Client: The target is a bacterial VOC domain-containing protein: MKLHHAAIWVTDLEKEKDYYVKHFGAQANQLYENKTTGFRSYFLSFESGGQLEIMHRTDIPDNANDVVGTQHKGLIHLAFVVDSIEEVDKKAEELKNAGYQILRGPRQTGDGYYEFETLDPEGNRLEVMF

The starting antibody Fv is: VH: QVQLQESGPGLVKPSETLSLTCTVSGFSLDTDDDHWVRQAPGKGLEWLGVIEDDGSTNYNTPFTSRLTISVDTSKNQFSLKLSSVTAADTAVYYCARRSFLYNWHWGQGTLVTVSS VL: EIVLTQSPDFQSVTPKEKVTITCRASQSVKLFIHWYQQKPDQSPKLLIKHTSKLVSGIPSRFSGSGSGTDFTLTINSLEAEDAATYYCQQLIDNPMTFGQGTKLEIK

Predicted structure:
């Protein structure tokens, strides 16, 4: 059994797609749109073969789980693996220079990784680790 | 461009409390940790403790009962209090900040002498 | 606590020679070793982060290598200004610890 994808609702579909393509090496498929319902989506593919589906429809309410100071039960973060301490540091610097907040790190964690935490444009928590 | 400066009395009497302040100028980074390190005359570097960005502290074992590190974010300062000092606490005291990507910034150090 | 043992404690060296300083940890620190230079009456100066990353502004004659428990600072073609005491520091676990220092003198 393999995990095929995870899916998230987003407010700005194109900005979210562009973020992962630019900073995480994602490849986006062709935009899907259901014109009757207004549903739109992309599948974002990553090197490991796993996918993130990003979805938009105007009637979807906001989620409070994506704020730094307040977490609720549910899916909390996505984690991406890179090949070295240097690659973690380079990605952290790249995102910070692009104006994104670095929430914590890079630093060694208690479970033995070297990682930093950030938010994507929709406020979803991301970890980049080695 | 981050600069640290230690301040406080250079002479402290035995049994009293050694109190130092580190004033930080320049950018404050979200992931900074603030450290105290000392060096007795002619000796090596001794880590005293840290206050992390979330306010948590960790102190070197010999100092756990005597040491307090605190931060005043409104003044961009952090401080050291070491109680019940003896002549063995005579040293140059350094403040240091570990910033983003493990960039370490050190103060110039201040000599504190414990003497009657 | 993790003990760092440097070797040698002291070395008198001739300019332009290659100098090697070692740091041995009592248990694995993976890659989390920093190297510092300290001149008399000055604060420590960071040379190398995480085993081998040269800090911006530090001359390229300095390099670091190792992993686990055994680490090396190398100075290729020593210069007179490199006379100082050198410390390794581990950052994997609290309390953070330093090696005892290696003093380099010219001639």
């Amino acid at each position: 059994m393999k995990l095929h994808h995870a899916a998230i609702w987003v407010t700005d579909l194109e900005k979210e797609k562009d973020y992962y393509v630019k900073h995480f090496g994602a490849q986006a498929n062709q935009l899907y749109e259901n014109k009757t319902t207004g549903f739109r989506s992309y599948f974002l593919s990553f090197e490991s073969g796993g996918q993130l589906e990003i979805m938009h429809r105007t009637d979807i309410p906001d989620n409070a789980n994506d704020v730094v100071g307040t977490q609720h039960k549910g899916l909390i973060h996505l984690a991406f693996v890179v090949d070295s301490i240097e690659e973690v540091d380079k990605k952290a610097e790249e995102l910070k220079n692009a104006g994104y907040q670095i929430l914590r790190g890079p630093r060694q964690t208690g479970d033995g990784y070297y990682e930093f935490e950030t938010l994507d444009p929709e406020g979803n928590r991301l970890e980049v680790m080695f | 461009q981050v600069q640290l400066q230690e301040s406080g009395p250079g002479l402290v009497k035995p049994s009293e409390t050694l109190s130092l302040t580190c004033t930080v100028s320049g950018f404050s980074l979200d992931t900074d940790d603030d450290h105290w390190v000392r060096q007795a005359p002619g000796k090596g570097l001794e880590w005293l403790g840290v206050i992390e960005d979330d306010g948590s502290t960790n102190y070197n074992t010999p100092f756990t009962s005597r040491l307090t590190i605190s931060v005043d974010t409104s003044k961009n300062q952090f401080s050291l209090k070491l109680s019940s000092v003896t002549a063995a606490d005579t040293a140059v005291y350094y403040c240091a900040r570990r910033s983003f990507l493990y960039n370490w910034h050190w103060g110039q150090g201040t000599l504190v002498t414990v003497s009657s | 606590e993790i003990v760092l043992t440097q070797s040698p404690d002291f070395q008198s060296v001739t300019p332009k020679e290659k100098v090697t300083i070692t740091c041995r940890a009592s248990q694995s620190v993976k890659l989390f070793i920093h190297w510092y230079q300290q001149k008399p009456d000055q604060s420590p100066k960071l040379l190398i982060k995480h085993t081998s990353k040269l800090v911006s502004g530090i001359p390229s004659r300095f390099s670091g290598s190792g992993s686990g428990t055994d680490f090396t600072l190398t100075i290729n073609s020593l210069e007179a200004e490199d006379a100082a005491t050198y410390y390794c520091q581990q950052l994997i676990d609290n309390p953070m610890t330093f090696g005892q220092g290696t003093k380099l003198e010219i001639k």

Consultant: All structures and changes in binding discussed here are predicted, not measured.

Client: Numbering each chain sequentially, would heavy-chain arginine 98 to lysine with light-chain phenylalanine 32 to leucine make a stronger or weaker candidate?

Consultant: Stronger, the prediction suggests. Heavy-chain Arg98 sits near target Arg107, whereas lysine makes no lasting contact, which may ease repulsion. Light-chain Leu32 keeps target Gln108 and Tyr114 but loses Ile85, and light-chain His50 now hydrogen-bonds to Tyr114. Either mutation could be responsible, and both carry forward.

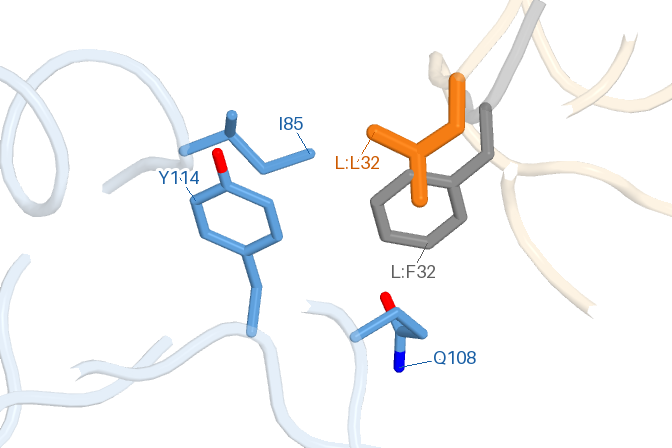
Light-chain phenylalanine 32 to leucine beside target Ile85, Gln108 and Tyr114, with the old side chain gray, the new orange and the target blue. The close-ups each come from a single predicted structure, whose polar contacts are dashed; the description keeps to bonds found in a majority of the models.

Client: Is binding impaired by heavy-chain aspartate 54 to glutamate with phenylalanine 100 to tyrosine?

Consultant: Yes, predicted binding falls sharply, and no reliable pose emerges. Heavy-chain Asp54 normally pairs with target Arg104, while Phe100, in CDR-H3, lies against target Ala92, Glu93, Lys96, Ile102 and Pro106. An added hydroxyl or a longer acid may not fit.

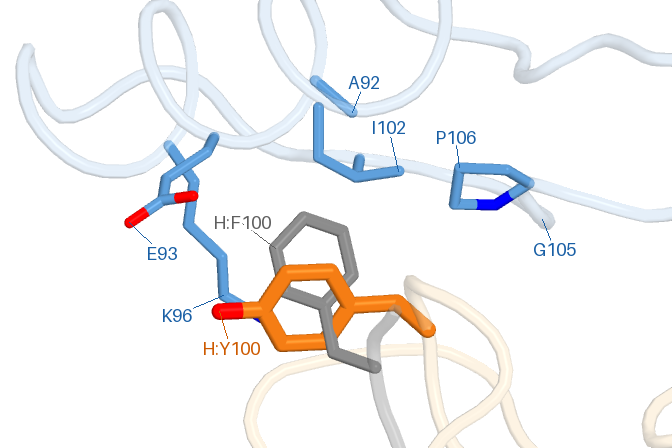
Heavy-chain phenylalanine 100 to tyrosine among target Ala92, Glu93, Lys96, Ile102 and Pro106.

Client: Does heavy-chain threonine 31 to tyrosine with phenylalanine 100 to lysine weaken binding, as my colleague thinks?

Consultant: Yes, greatly, in the prediction. Heavy-chain Thr31 only grazes target Ile102, Leu103 and Gly105, so tyrosine might crowd them, while lysine puts a charge where the Phe100 ring nestles. The mutant's placement is too uncertain to tell which matters.

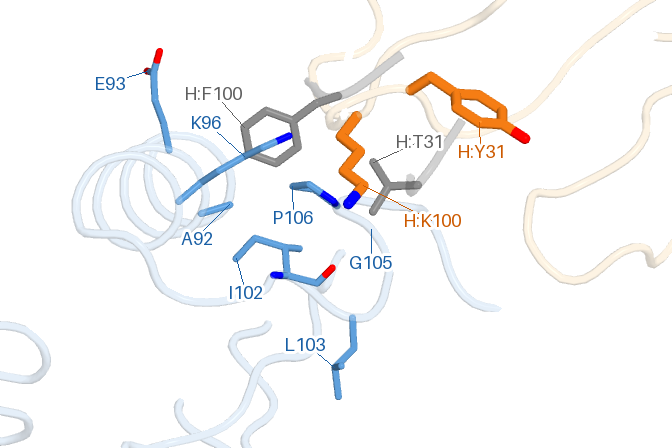
Heavy-chain threonine 31 to tyrosine and phenylalanine 100 to lysine, overlaid on the earlier pose near target Lys96, Ile102 and Pro106.

Client: Gain, loss or no change from heavy-chain tyrosine 102 to arginine with light-chain isoleucine 92 to leucine?

Consultant: A large predicted loss, without a dependable pose. Heavy-chain Tyr102 rests on target Tyr114, and light-chain Ile92 on target Gln108. Arginine may sacrifice aromatic packing and repel nearby target Arg107, though leucine could contribute too.

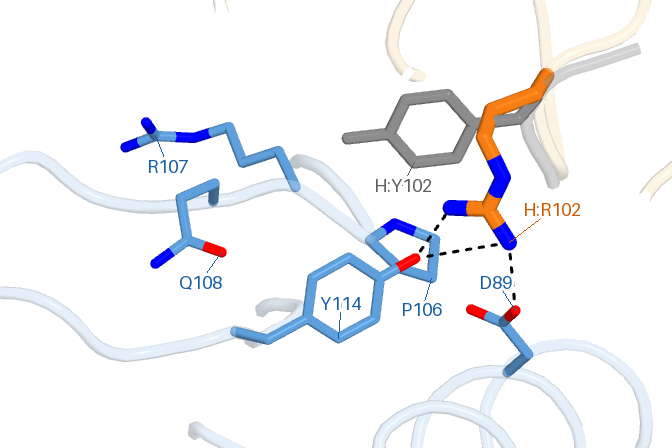
Heavy-chain tyrosine 102 to arginine near target Arg107 and Tyr114.

Client: Rate light-chain lysine 30 to serine with leucine 32 to histidine: helps, hurts or neutral?

Consultant: It hurts predicted binding badly, leaving the pose unresolved. In CDR-L1, Lys30 hydrogen-bonds to the backbone of target Gly112, and Leu32 meets target Gln108 and Tyr114. Serine is probably too short for that bond, and histidine may be too polar.

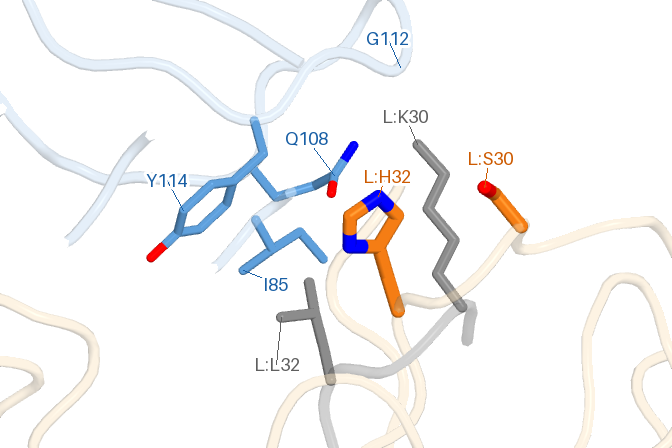
Light-chain lysine 30 to serine and leucine 32 to histidine near target Gln108, Gly112 and Tyr114.

Client: Would light-chain leucine 32 to phenylalanine with isoleucine 92 to valine bind more strongly or weakly?

Consultant: More weakly, as modelled. The ring regains target Ile85, but the shorter valine only brushes target Gln108, and heavy-chain Tyr102 loses target Tyr114. Those losses may outweigh the added packing.

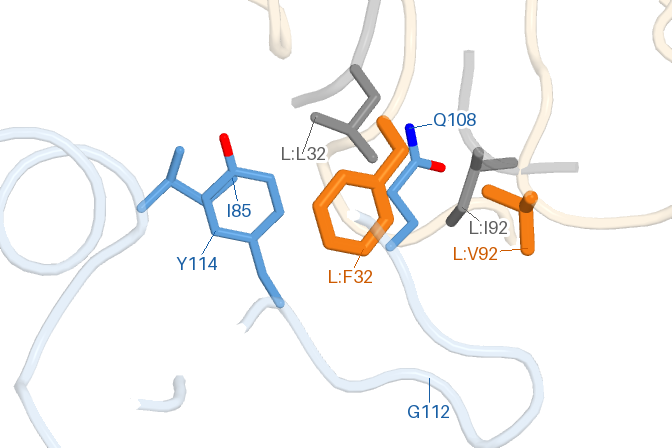
Light-chain leucine 32 to phenylalanine and isoleucine 92 to valine near target Ile85, Gln108 and Tyr114.

Client: Is binding impaired by heavy-chain threonine 31 to asparagine with light-chain isoleucine 92 to tyrosine?

Consultant: No, it is predicted to be preserved. Asparagine gives up threonine's faint contacts, and tyrosine covers target Gln108 as isoleucine does. Light-chain Leu32 also reaches target Ile85, but the mutant is not kept.

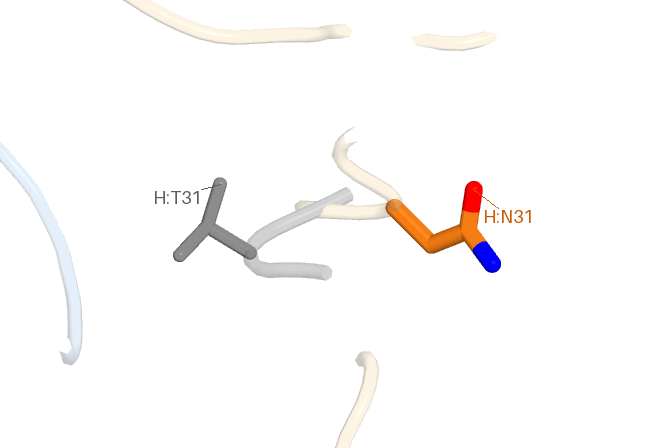
Heavy-chain threonine 31 to asparagine, with the old binder overlaid on the new pose and no target residue close enough to draw.

Client: My colleague expects poorer binding from heavy-chain threonine 31 to asparagine with light-chain leucine 91 to valine and isoleucine 92 to phenylalanine. Do you?

Consultant: No, predicted binding is stronger. Here heavy-chain Asn31, in CDR-H1, replaces threonine's glancing contacts with hydrogen bonds to the backbone of target Ile102 and Arg104, a loop that plausibly suits its amide. In CDR-L3, Phe92 maintains packing against target Gln108, and position 91 still has no stable contact. Asparagine lacks those bonds in the previous mutant, so context seems to matter. All three mutations carry forward.

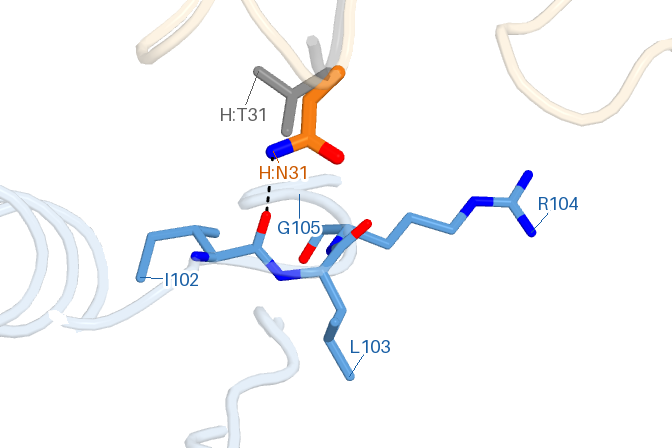
Heavy-chain threonine 31 to asparagine beside target Ile102, Leu103, Arg104 and Gly105.

Client: Gain, loss or no change from heavy-chain asparagine 31 to phenylalanine, leucine 101 to tryptophan and tyrosine 102 to asparagine?

Consultant: A large computed loss, with no trustworthy pose. Phenylalanine cannot make the side-chain hydrogen bonds of heavy-chain Asn31. Tryptophan may be too bulky where leucine fits against target Asp89, Glu93 and Pro106, and asparagine removes the ring lying on target Arg107 and Tyr114.

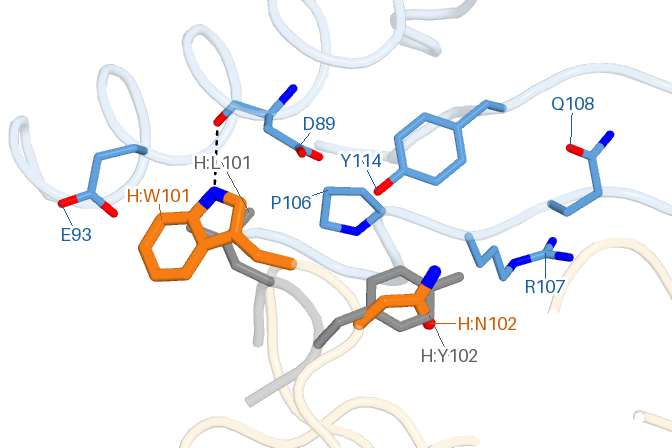
Heavy-chain leucine 101 to tryptophan and tyrosine 102 to asparagine near target Asp89, Glu93, Pro106, Arg107 and Tyr114.

Client: Does light-chain lysine 30 to arginine with leucine 32 to phenylalanine help, hurt or do neither?

Consultant: It hurts, by prediction. Both positions keep their target partners, but light-chain His50 trades its hydrogen bond to target Tyr114 for packing, perhaps to accommodate the larger ring. Heavy-chain Asn31 and Asp54 also lose contacts with target Arg104.

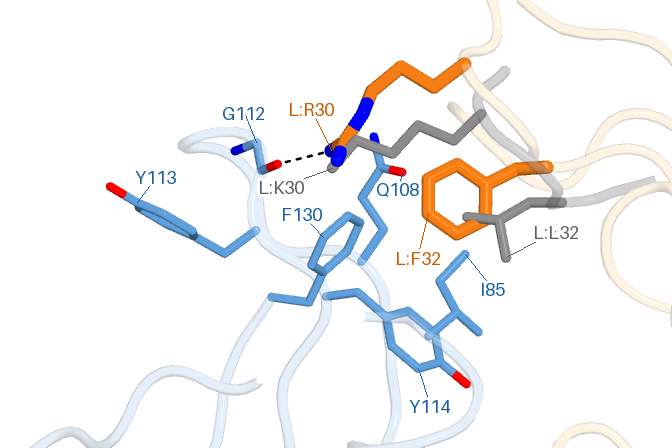
Light-chain lysine 30 to arginine and leucine 32 to phenylalanine near target Ile85, Gln108, Gly112 and Tyr114.

Client: Would light-chain leucine 32 to phenylalanine with lysine 53 to threonine be a stronger or weaker candidate?

Consultant: Weaker, the prediction suggests. Thr53, in CDR-L2, gains a hydrogen bond to target Glu86 that lysine lacks, and phenylalanine touches the same residues as leucine. However, light-chain His50 again loses its bond to target Tyr114, which may matter more.

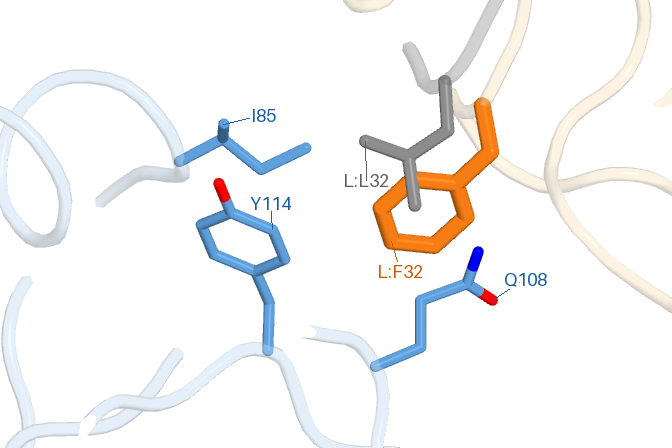
Light-chain leucine 32 to phenylalanine against target Ile85, Gln108 and Tyr114.

Client: Is binding impaired by heavy-chain leucine 29 to aspartate with light-chain leucine 32 to phenylalanine?

Consultant: Yes, modelled binding is impaired. Heavy-chain position 29, previously unengaged, forms a salt bridge with target Lys96. That apparently cannot compensate as light-chain His50 loses its bond to target Tyr114 and heavy-chain Asn31 its packing against target Arg104.

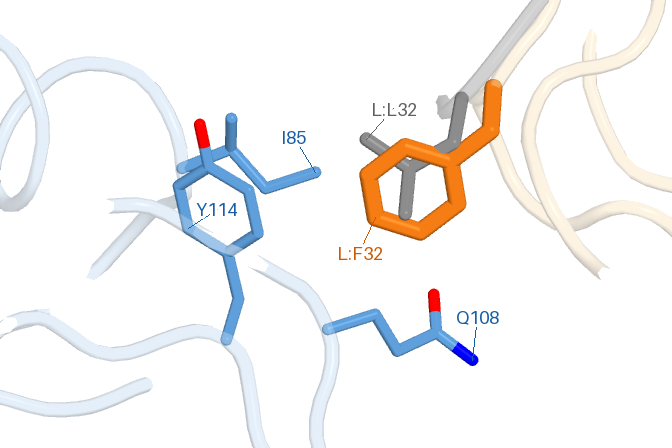
Light-chain leucine 32 to phenylalanine beside target Ile85, Gln108 and Tyr114.

Client: Is heavy-chain aspartate 32 to asparagine with light-chain lysine 30 to arginine poorer than the best design so far, as my colleague thinks?

Consultant: No, it is expected to bind more strongly. Light-chain Arg30 keeps the backbone bond to target Gly112, adds a hydrogen bond to target Gln108 and leans on target Phe130, as its broad, flat guanidinium group allows. The gain comes despite heavy-chain Asp54 losing its salt bridge. Heavy-chain position 32 has no steady contact either way but may act indirectly, since arginine lacks those extra contacts in the earlier mutant. Both mutations carry forward.

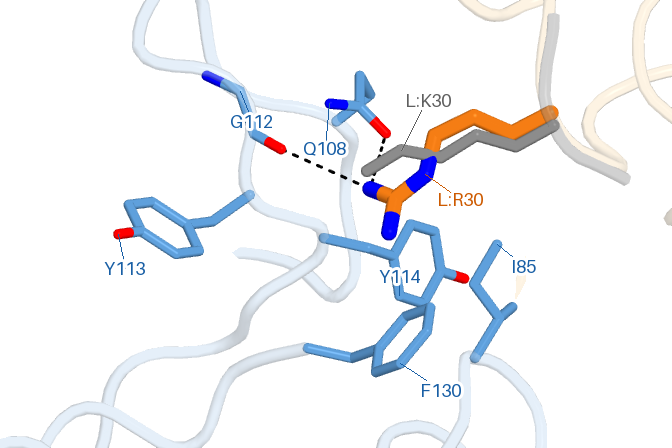
Light-chain lysine 30 to arginine near target Gln108, Gly112 and Phe130.

Client: Gain, loss or no change from heavy-chain glutamate 52 to glutamine and phenylalanine 100 to methionine, with light-chain leucine 31 to tyrosine?

Consultant: A steep predicted loss, with the pose uncertain. Glutamine lacks the charge that pairs heavy-chain Glu52 with target Arg104, and flexible methionine may replace the ring poorly. Light-chain Leu31 merely skims target Ile85, so tyrosine's part is unclear.

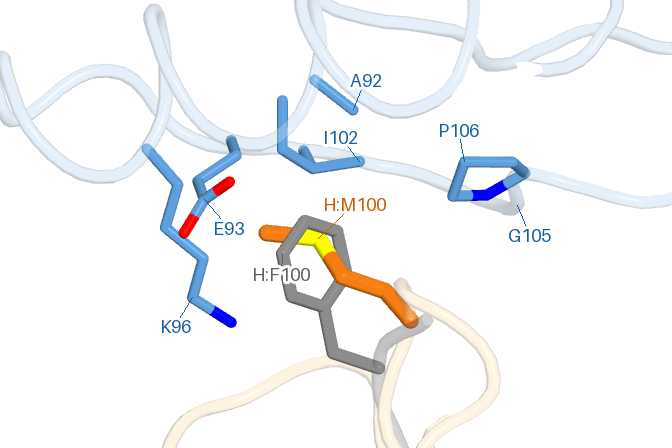
Heavy-chain phenylalanine 100 to methionine among target Ala92, Glu93, Lys96, Ile102 and Pro106.

Client: Rate heavy-chain leucine 101 to alanine with light-chain arginine 30 to histidine: helps, hurts or neutral?

Consultant: It hurts severely in the prediction, and no convincing pose remains. Alanine probably leaves a gap beside target Asp89, Glu93 and Pro106, while histidine likely lacks arginine's reach to target Gln108, Gly112 and Phe130.

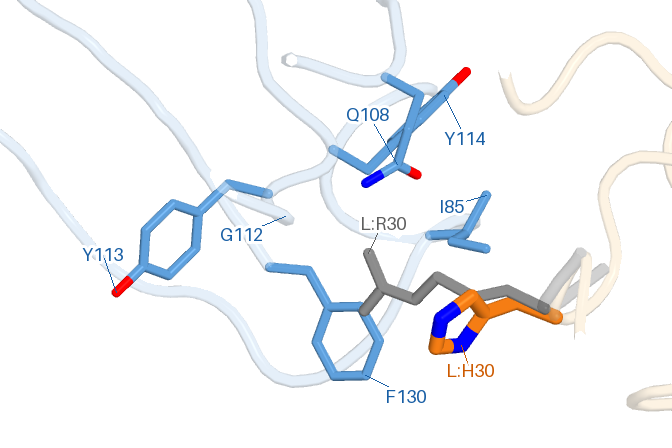
Light-chain arginine 30 to histidine near target Gln108, Gly112 and Phe130.

Client: Would heavy-chain phenylalanine 100 to glutamate with leucine 101 to arginine make a stronger or weaker binder?

Consultant: Far weaker, as computed, with no settled pose. The original side chains pack between the target's helix and Pro106. Although target Asp89, Glu93 and Lys96 are charged, this patch seems to reward nonpolar packing over added charges.

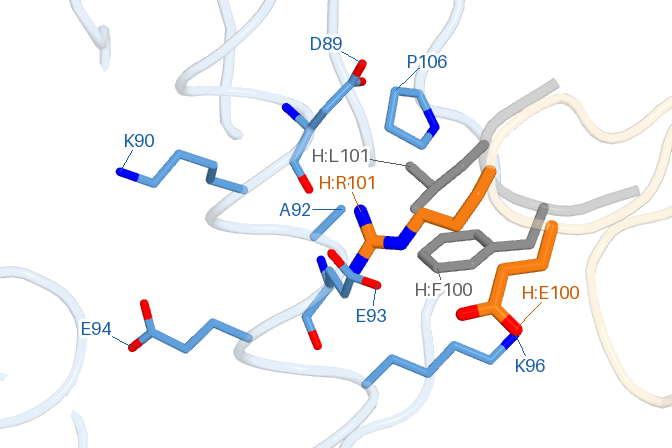
Heavy-chain phenylalanine 100 to glutamate and leucine 101 to arginine, overlaid on the earlier pose near target Asp89, Glu93, Lys96 and Pro106.

Client: On the best design so far, is binding impaired by light-chain leucine 32 to phenylalanine with lysine 53 to threonine?

Consultant: Yes, and this time the predicted loss is large. Phenylalanine keeps leucine's partners, and threonine hardly reaches target Glu86. Light-chain Arg30 loses target Gln108 and Phe130, and heavy-chain Asn31 its bond to target Ile102, suggesting a shift across the interface.

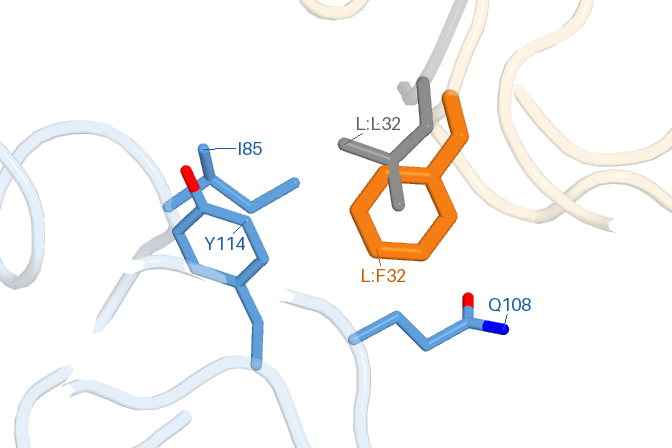
Light-chain leucine 32 to phenylalanine near target Ile85, Gln108 and Tyr114.

Client: Which design is best overall?

Consultant: The one carrying heavy-chain Asn31, Asn32 and Lys98 with light-chain Arg30, Leu32, Val91 and Phe92. Its predicted binding is far better than the starting design's, with moderate confidence in the interface: VH: QVQLQESGPGLVKPSETLSLTCTVSGFSLDNNDDHWVRQAPGKGLEWLGVIEDDGSTNYNTPFTSRLTISVDTSKNQFSLKLSSVTAADTAVYYCARKSFLYNWHWGQGTLVTVSS VL: EIVLTQSPDFQSVTPKEKVTITCRASQSVRLLIHWYQQKPDQSPKLLIKHTSKLVSGIPSRFSGSGSGTDFTLTINSLEAEDAATYYCQQVFDNPMTFGQGTKLEIK

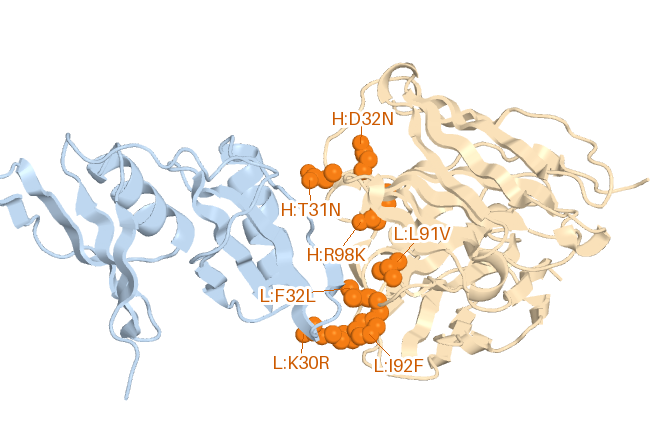
The final complex, with the target pale blue, the binder pale orange and side chains that differ from the start as orange spheres.

Client: What does this target want from a binder?

Consultant: The predictions favor a hydrophobic CDR-H3: heavy-chain Phe100 and Leu101 against the target's helix and Pro106, and aromatic Tyr102 over target Arg107 and Tyr114. Around it they favor polar anchors: heavy-chain Asn31 for the backbone of target Ile102, heavy-chain Glu52 for target Arg104, light-chain His50 for target Tyr114, and the long light-chain Arg30 for target Gln108, Gly112 and Phe130. Leucine at light-chain 32 and a large hydrophobic residue at light-chain 92 complete the packing around target Gln108.

They disfavor mutants that charge or resize heavy-chain 100 to 102, shorten light-chain 30 or restore phenylalanine at light-chain 32, even when new contacts appear. Every mutant combines mutations, so these preferences for single positions remain inferences.